# Mutations in a helical minibinder against a Chloroflexota FHA domain containing protein

A phenylalanine on a loop near the target's N-terminus stood out in the binding site, with side chains from the binder's second and third helices gathered around it. The target was an FHA domain containing protein from Chloroflexota, and the binder was a minibinder of 76 residues. All structures and binding outcomes described here were predicted by computation, and none was measured in an experiment.

Target sequence: MIICSNCASRQLDGTIFCAECGASLIDASPSESTRELHPGAIESHDPLPVSGPLPADDAQTAHMVTLVVVSSRRRIEVNLSDEALIGRADPTRGIMPDIDLGPFGGYDAGVSRRHAILSYHNGAYRVEDLGSANGTFVNGRQIKPMCATPVKHGDEIMCGTLLLRLEARNRQR

Starting binder sequence: SAYFRRAIRRLARRQRYMMPGVEDVDDETILLFARARIEEVREDPGLSREQRRRLIRLVQDFLIWFFREKARRRNQ

Computed backbone of the complex, before any changes:
């Protein structure tokens, strides 16, 4: 039994986040990287995210968005529905981002294989850094990792040192 | 519910992005992702206490699965 340091609720051993308040129960613990909660447990129906198609109930119609590589003025056309992975491909590891910056100088610019996500939801675009080695910047400000930051037409997104401009002029309905 | 389906979709998408080469993904990277999801749940005034508990549990289950799968592939 673990006592949450934030709310004092009792939690089962091996709990990573408190079920009551959400506080991390393994914060600042360097020895805790993986945990087997039930080493002798039968492999049963864990409520795992499934492989395969996403639920279709909230699917959006895809639309065209352009990312312009500012230095070369090369254009990357993105057929975006809800989100697209930005990075540089590594086919030997099976890493194939939807937006591959490798051919556009991404290797020298310090673009990570999984660098950022460009997303569209409810009429708004966002970019989310995935803990990239060299960071993601929107209009010159580094964005917080794993937090989706609003972006709009004309905004500049820098992945490492590779500068991109978002062009999302008009979206057909 | 729509909250639960959206949360599952987001986790499933992240699973797909992370599984190729998963043995090389830093533990801190996936913990950072999970902490951000928990903070979103804690800060959303539209969620009931029960919805918060369920969503936090979902993120917890995803982490446990992810670390087990990462360990399994490292032993191959």
């Amino acid at each position: 039994m673990i006592i949450c340091s934030n709310c004092a609720s009792r939690q089962l051993d091996g709990t990573i986040f408190c079920a009551e308040c959400g506080a991390s129960l393994i914060d600042a613990s360097p020895s805790e990287s993986t945990r087997e909660l039930h080493p002798g447990a039968i492999e049963s129906h864990d409520p795992l995210p499934v492989s395969g198609p996403l639920p279709a109930d909230d699917a959006q119609t895809a639309h065209m968005v352009t990312l312009v590589v500012v230095s070369s003025r090369r254009r990357i056309e993105v057929n975006l529905s809800d989100e697209a992975l930005i990075g540089r491909a590594d086919p030997t590891r099976g890493i194939m981002p939807d937006i591959d910056l490798g051919p556009f100088g991404g290797y020298d610019a310090g673009v990570s294989r999984r660098h950022a996500i460009l997303s569209y939801h409810n009429g708004a675009y966002r970019v989310e850094d995935l803990g990239s080695a060299n960071g993601t910047f929107v209009n010159g400000r580094q964005i917080k990792p794993m937090c989706a930051t609003p972006v709009k037409h004309g905004d500049e997104i820098m992945c490492g040192t590779l500068l991109l401009r978002l062009e999302a002029r008009n979206r057909q309905r | 519910s729509a909250y639960f389906r959206r949360a599952i979709r987001r986790l499933a998408r992240r699973q797909r992005y992370m599984m190729p080469g998963v043995e090389d993904v830093d533990d801190e990277t996936i913990l950072l992702f999970a902490r951000a999801r928990i903070e979103e749940v804690r800060e959303d005034p539209g969620l009931s206490r029960e919805q918060r508990r369920r969503l936090i549990r979902l993120v917890q289950d995803f982490l446990i699965w992810f670390f087990r799968e990462k360990a399994r592939r490292r032993n191959q």

In the starting model, binder helices 2 and 3 surrounded that phenylalanine, target F17, and helix 2 also covered target M146. Helix 1 presented arginines to target D82, E83 and E128, and a tyrosine to target L85 and I117. Every mutation was made in the binder, and each trial was compared with the reference, meaning the best design up to that point.

## Trial 1: M18->E and D61->N

Combining M18->E in helix 1 with D61->N in helix 3 was disfavored by the calculation, so the starting design remained the reference. Binder M18 had grazed target R114, and binder D61 had rested against target P47. The variant could not be placed reliably on the target. A glutamate near an arginine might have formed a salt bridge, but no such benefit was evident, and neither mutation could be blamed alone.

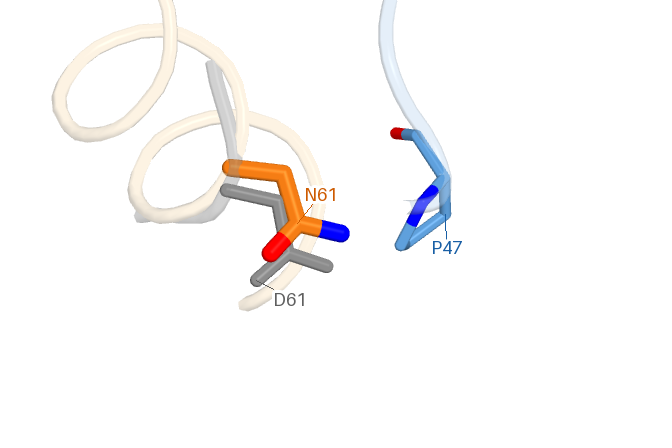
D61->N near target P47, with the variant overlaid on the reference pose, the old side chain in gray, the new one in orange and the target in blue. The close-ups each come from a single predicted structure, whose polar contacts are dashed; the text counts only contacts that most of the models share.

## Trial 2: F67->I

F67->I in helix 3 left predicted affinity about the same and was not kept. The phenylalanine had lain against target T34, whereas the smaller isoleucine found no lasting partner. Elsewhere, binder E23 gained a salt bridge to target R93, and binder R37 lost its hydrogen bond to the backbone of target M146. The ring therefore seemed dispensable.

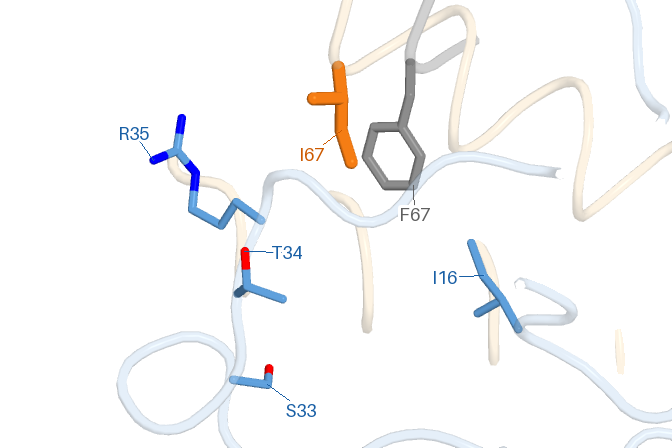
F67->I with target I16, S33, T34 and R35.

## Trial 3: D27->N and L31->F

The predicted effect of D27->N with L31->F, both in helix 2, was neutral, and the reference stood. Binder position 27 stayed at the fringe of the interface. Binder L31 had only brushed target I16 and F17, while the larger phenylalanine settled against target P30 and S33. Covering this extra surface brought no evident net gain.

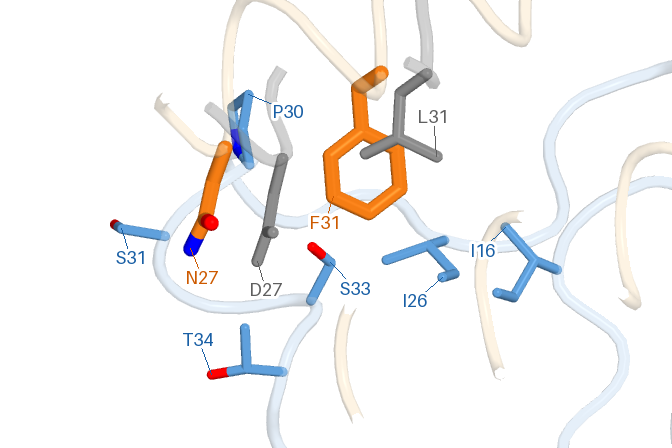
L31->F and D27->N among target I16, P30, S33 and T34.

## Trial 4: R35->K

R35->K in helix 2 was neither favored nor disfavored by the calculation and was set aside. Lysine lay against target F17 as arginine had. Both side chains have a long aliphatic stem ending in a positive charge, which probably made them interchangeable beside the ring.

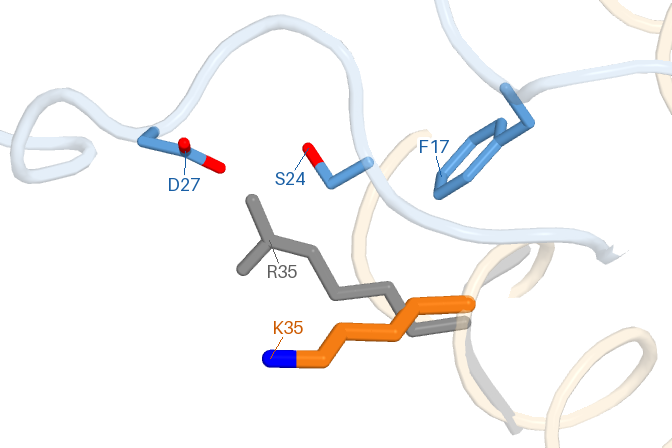
R35->K with target F17, S24 and D27.

## Trial 5: F33->Q

With F33->Q in helix 2, predicted affinity fell sharply, and the mutation was discarded. Binder F33 had pressed against target M146, and the glutamine variant had no dependable bound arrangement. Methionine pairs well with aromatic rings, so a polar amide was probably a poor substitute, although the ring may also have supported the binder's own fold.

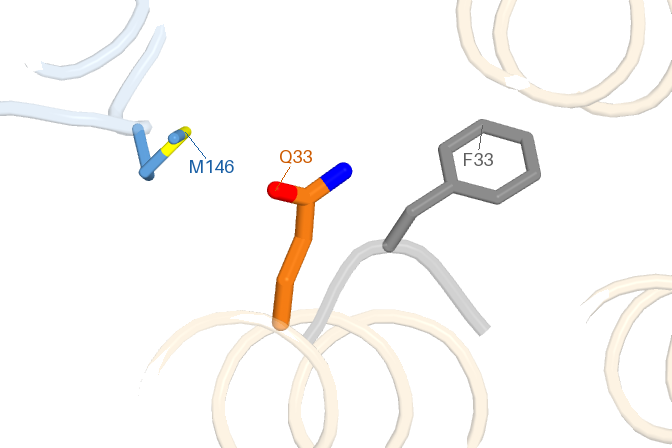
F33->Q beside target M146.

## Trial 6: R10->H and Y17->Q

The variant carrying R10->H and Y17->Q in helix 1 was inferior by the score and was dropped. Binder R10 had formed a salt bridge with target E128. Binder Y17 had covered target L85 and I117 while its backbone hydrogen-bonded to target R114. The new contacts could not be resolved, and losing either the charge pair or the ring over that nonpolar patch could have been responsible.

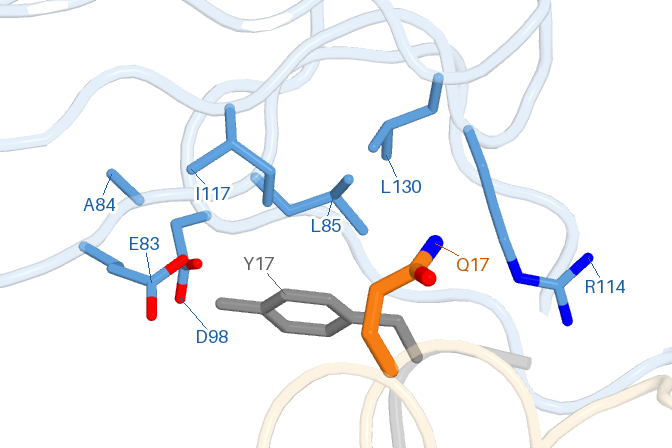
Y17->Q with target E83, L85, R114 and I117.

## Trial 7: M18->R and I38->L

Together, M18->R in helix 1 and I38->L in helix 2 were predicted to diminish binding greatly, and neither was retained. Binder I38 had fitted against target F17 and G22, and binder M18 had lain close to target R114. The variant's placement was uncertain. The new arginine may have repelled R114, or leucine's different branching may have fitted the F17 loop poorly.

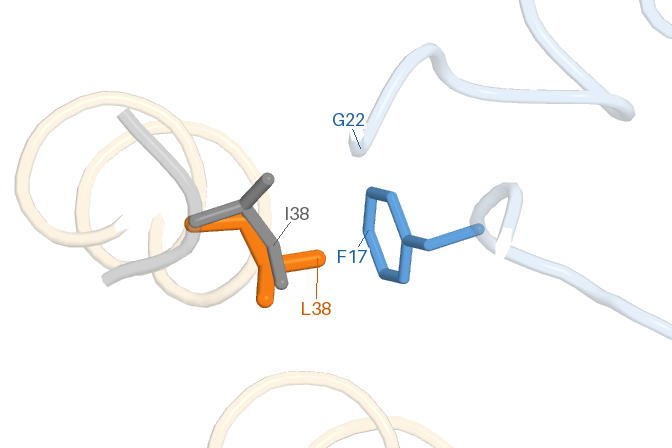
I38->L near target F17 and G22, with the variant overlaid on the reference pose.

## Trial 8: P20->Q and V25->W

P20->Q and V25->W, in the loop after helix 1, made little difference to predicted binding and were not adopted. Binder P20 had touched target G94 and I95. Glutamine kept the I95 contact and the backbone hydrogen bond to target R114, and added a bond to the backbone of target M96. Tryptophan leaned on R114, which valine had hardly reached. However, the binder shifted and lost other contacts, including its R10 salt bridge to target E128, so gains and losses may have cancelled.

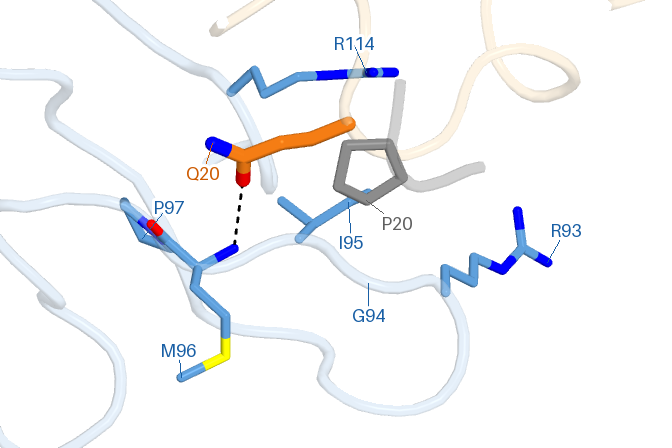
P20->Q with target G94, I95, M96 and R114.

## Trial 9: Y17->F and L58->M

Y17->F in helix 1 with L58->M in helix 3 had a strongly negative predicted effect, leaving the reference unchanged. Binder Y17 had sat on target L85 and I117, binder L58 had made no persistent target contact, and the variant gave no trustworthy pose. Phenylalanine lacks only the tyrosine hydroxyl, which may have mattered near target E83, but an effect of the methionine could not be excluded.

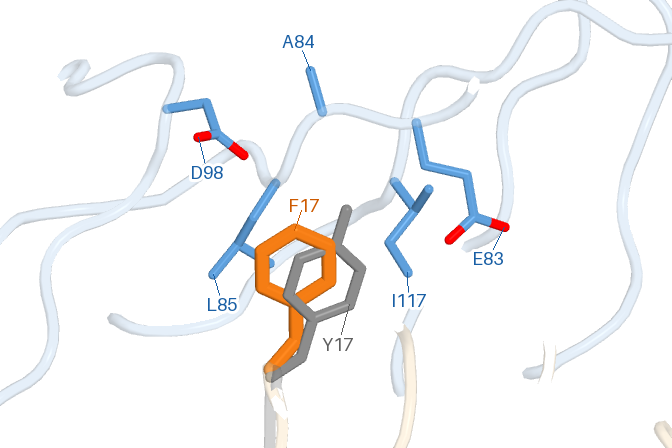
Y17->F with target E83, L85, D98 and I117.

## Trial 10: R13->L and L63->F

R13->L in helix 1 with L63->F in helix 3 was about level with the reference by the score and was not carried forward. Binder position 13 exchanged salt bridges to target D82 and E83 for a nonpolar contact with target L54. Position 63 lost its hold on target I16 and F17. New interactions, including a salt bridge from binder R9 to target D82, may have compensated.

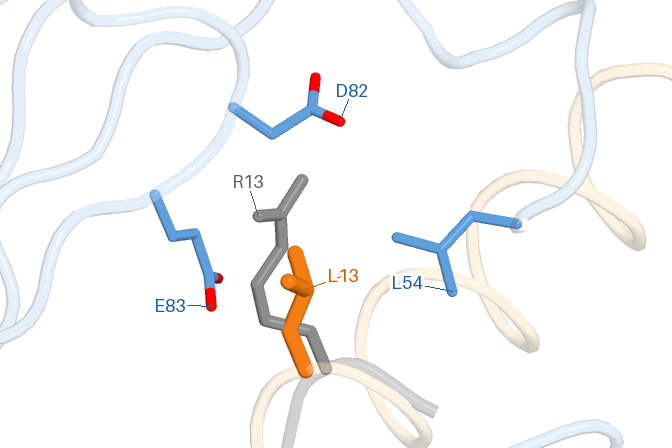
R13->L with target L54, D82 and E83.

## Trial 11: L32->V

Predicted affinity fell with L32->V in helix 2, so leucine stayed. It had contacted target P145 and M146, whereas the valine variant could not be positioned with confidence. Valine is shorter and less suited to a helix, and either property could have loosened this hydrophobic contact.

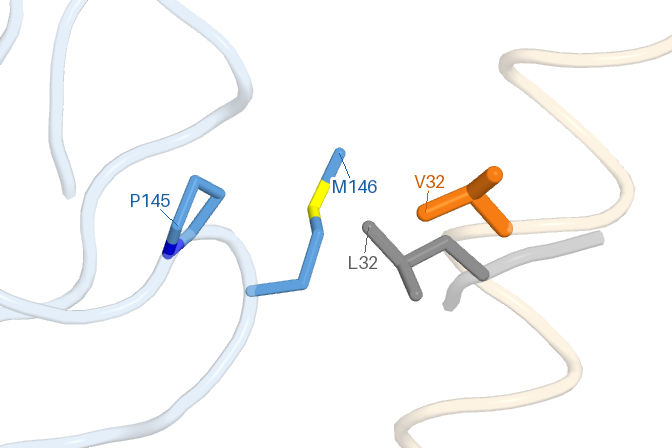
L32->V beside target P145 and M146.

## Trial 12: R9->E

The calculation disfavored R9->E in helix 1, and it was rejected. Arginine had lain along target P55 and hydrogen-bonded to its backbone, while glutamate touched target L54 instead. A carboxylate cannot donate that hydrogen bond, and its charge was probably unwelcome near target D57 and D58.

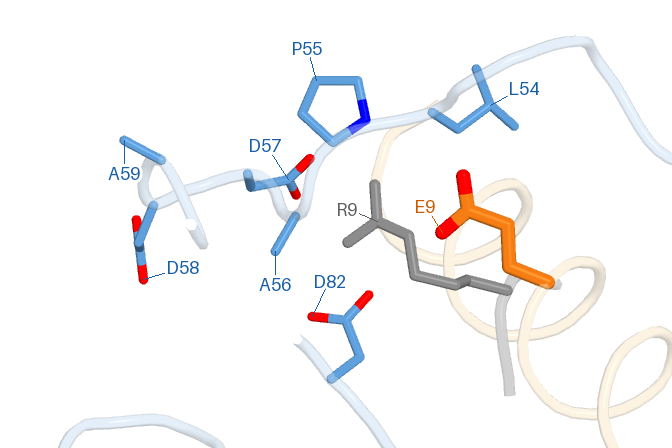
R9->E with target L54, P55, D57, D58 and D82.

## Trial 13: I38->V and Q60->N

I38->V in helix 2 with Q60->N in helix 3 was predicted to boost binding greatly, and this variant became the reference. Valine preserved the contacts with target F17 and G22. Asparagine no longer packed against target I16, but still touched target T15 and hydrogen-bonded to the backbone of I16 and F17. Farther away, binder E23 and D24 gained salt bridges to target R93 and R113, respectively, while binder R10 lost its bridge to target E128.

Each mutation removed one carbon while keeping the same chemistry, which may have let the helices sit more comfortably around the F17 loop. Neither was tested alone, so the credit belonged to the pair.

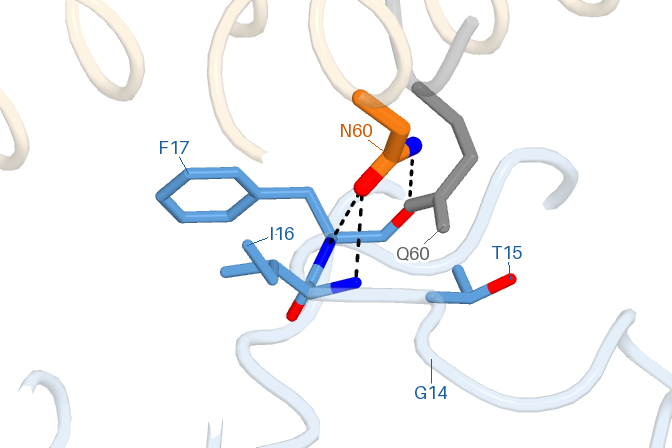
Q60->N with target G14, T15, I16 and F17.

## Trial 14: R16->H

R16->H in helix 1 had no appreciable predicted effect and was left out. Histidine kept arginine's contact with target L54, and also reached target S51 and hydrogen-bonded to the backbone of target V50. Binder R13 meanwhile lost its salt bridge to target D82, possibly offsetting those additions.

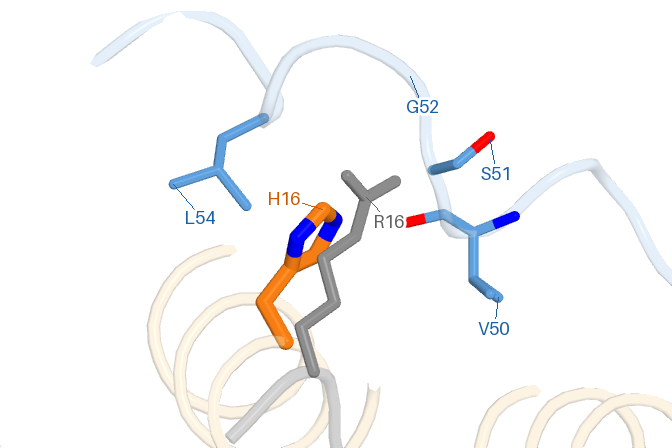
R16->H with target V50, S51, G52 and L54.

## Trial 15: A2->K

Predicted affinity held steady with A2->K at the start of helix 1, and the reference was retained. Lysine formed a salt bridge with target D58, which alanine had scarcely touched, but binder R9 lost its hydrogen bond to the backbone of target P55. Charge pairs at an exposed edge often contribute little because water competes for them, as may have happened here.

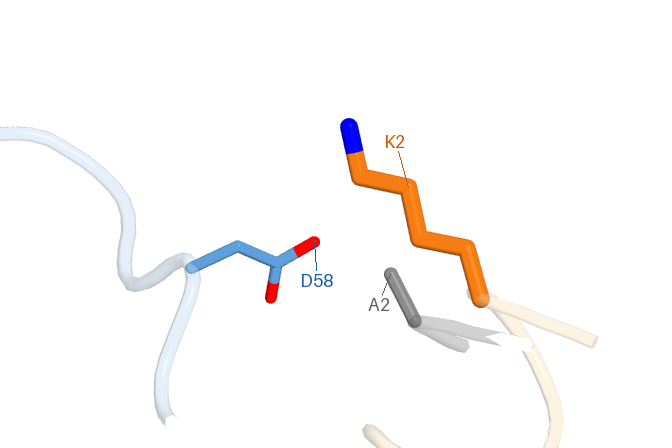
A2->K beside target D58.

## Trial 16: R35->I

R35->I in helix 2 was far inferior by the score and was not kept. In the reference, arginine lay against target F17 and hydrogen-bonded to the backbone of target G22. Isoleucine kept only the F17 contact, and binder L32 also parted from target M146. Since lysine had been tolerated in the starting design, this position appeared to need a long, positively charged side chain, with nonpolar contact alone being insufficient.

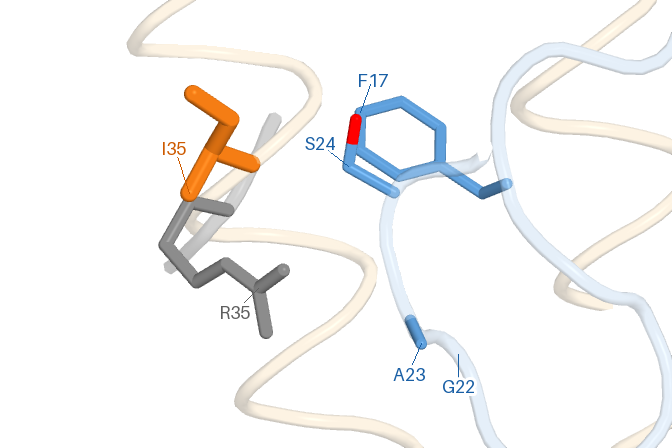
R35->I with target F17, G22, A23 and S24.

## Trial 17: M18->F

Predicted affinity rose with M18->F in helix 1, and the variant became the reference. Methionine had only skimmed target R114 and L130, whereas phenylalanine packed against both, although binder F33 gave up its own contact with L130. A flat, rigid ring probably filled the space by the arginine and leucine better. This reading also fitted the poorer predictions with glutamate or arginine at position 18, though each had come with a second mutation.

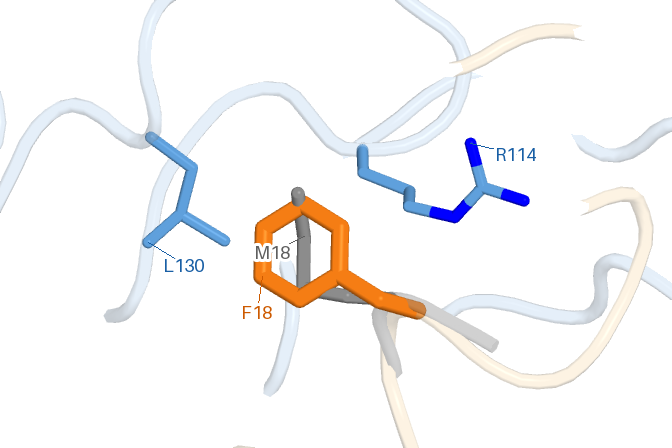
M18->F with target R114 and L130.

## The design with M18->F, I38->V and Q60->N

The best design overall came from trial 17, carried these three mutations, and was far superior to the start by the score. Its interface was predicted with confidence.

Final binder sequence: SAYFRRAIRRLARRQRYFMPGVEDVDDETILLFARARVEEVREDPGLSREQRRRLIRLVNDFLIWFFREKARRRNQ

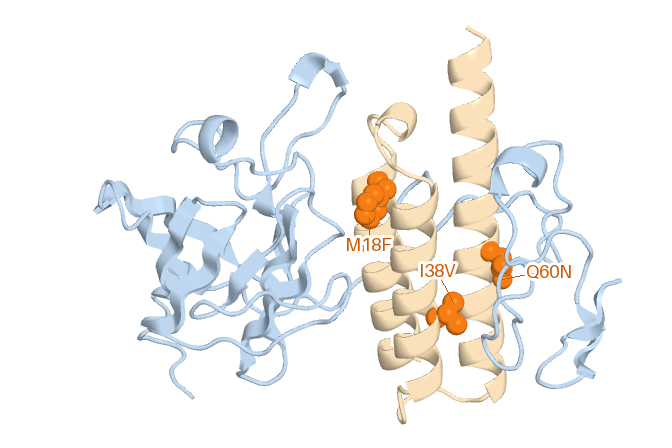
The whole final complex, with the target in pale blue, the binder in pale orange, and the side chains changed by M18->F, I38->V and Q60->N as orange spheres.

## What the predictions favored against this target

Around target F17, the predictions favored a compact pairing of binder V38 for nonpolar contact and N60 for hydrogen bonds to the loop backbone, alongside arginine or lysine at position 35. At target M146, they favored the large hydrophobic side chains of binder L32 and F33. In helix 1, they favored arginine at position 9 by target P55 and its acidic neighbors, and an aromatic ring at position 18 against target R114 and L130. Tyrosine seemed preferred at binder position 17, where it covered target L85 and I117 and hydrogen-bonded to target E83 in the final model, although it was only ever replaced in paired mutations.

The changes to avoid, by these calculations, were an acidic residue at binder position 9, a shorter branched one at 32, a polar one at 33 and a purely nonpolar one at 35. Charge at 18 and leucine at 38 were suspect on weaker evidence. Added contacts at positions 2, 16, 25 and 31 brought no clear predicted benefit, whereas the favored changes refined the fit at the target's F17 loop and beside its R114 and L130.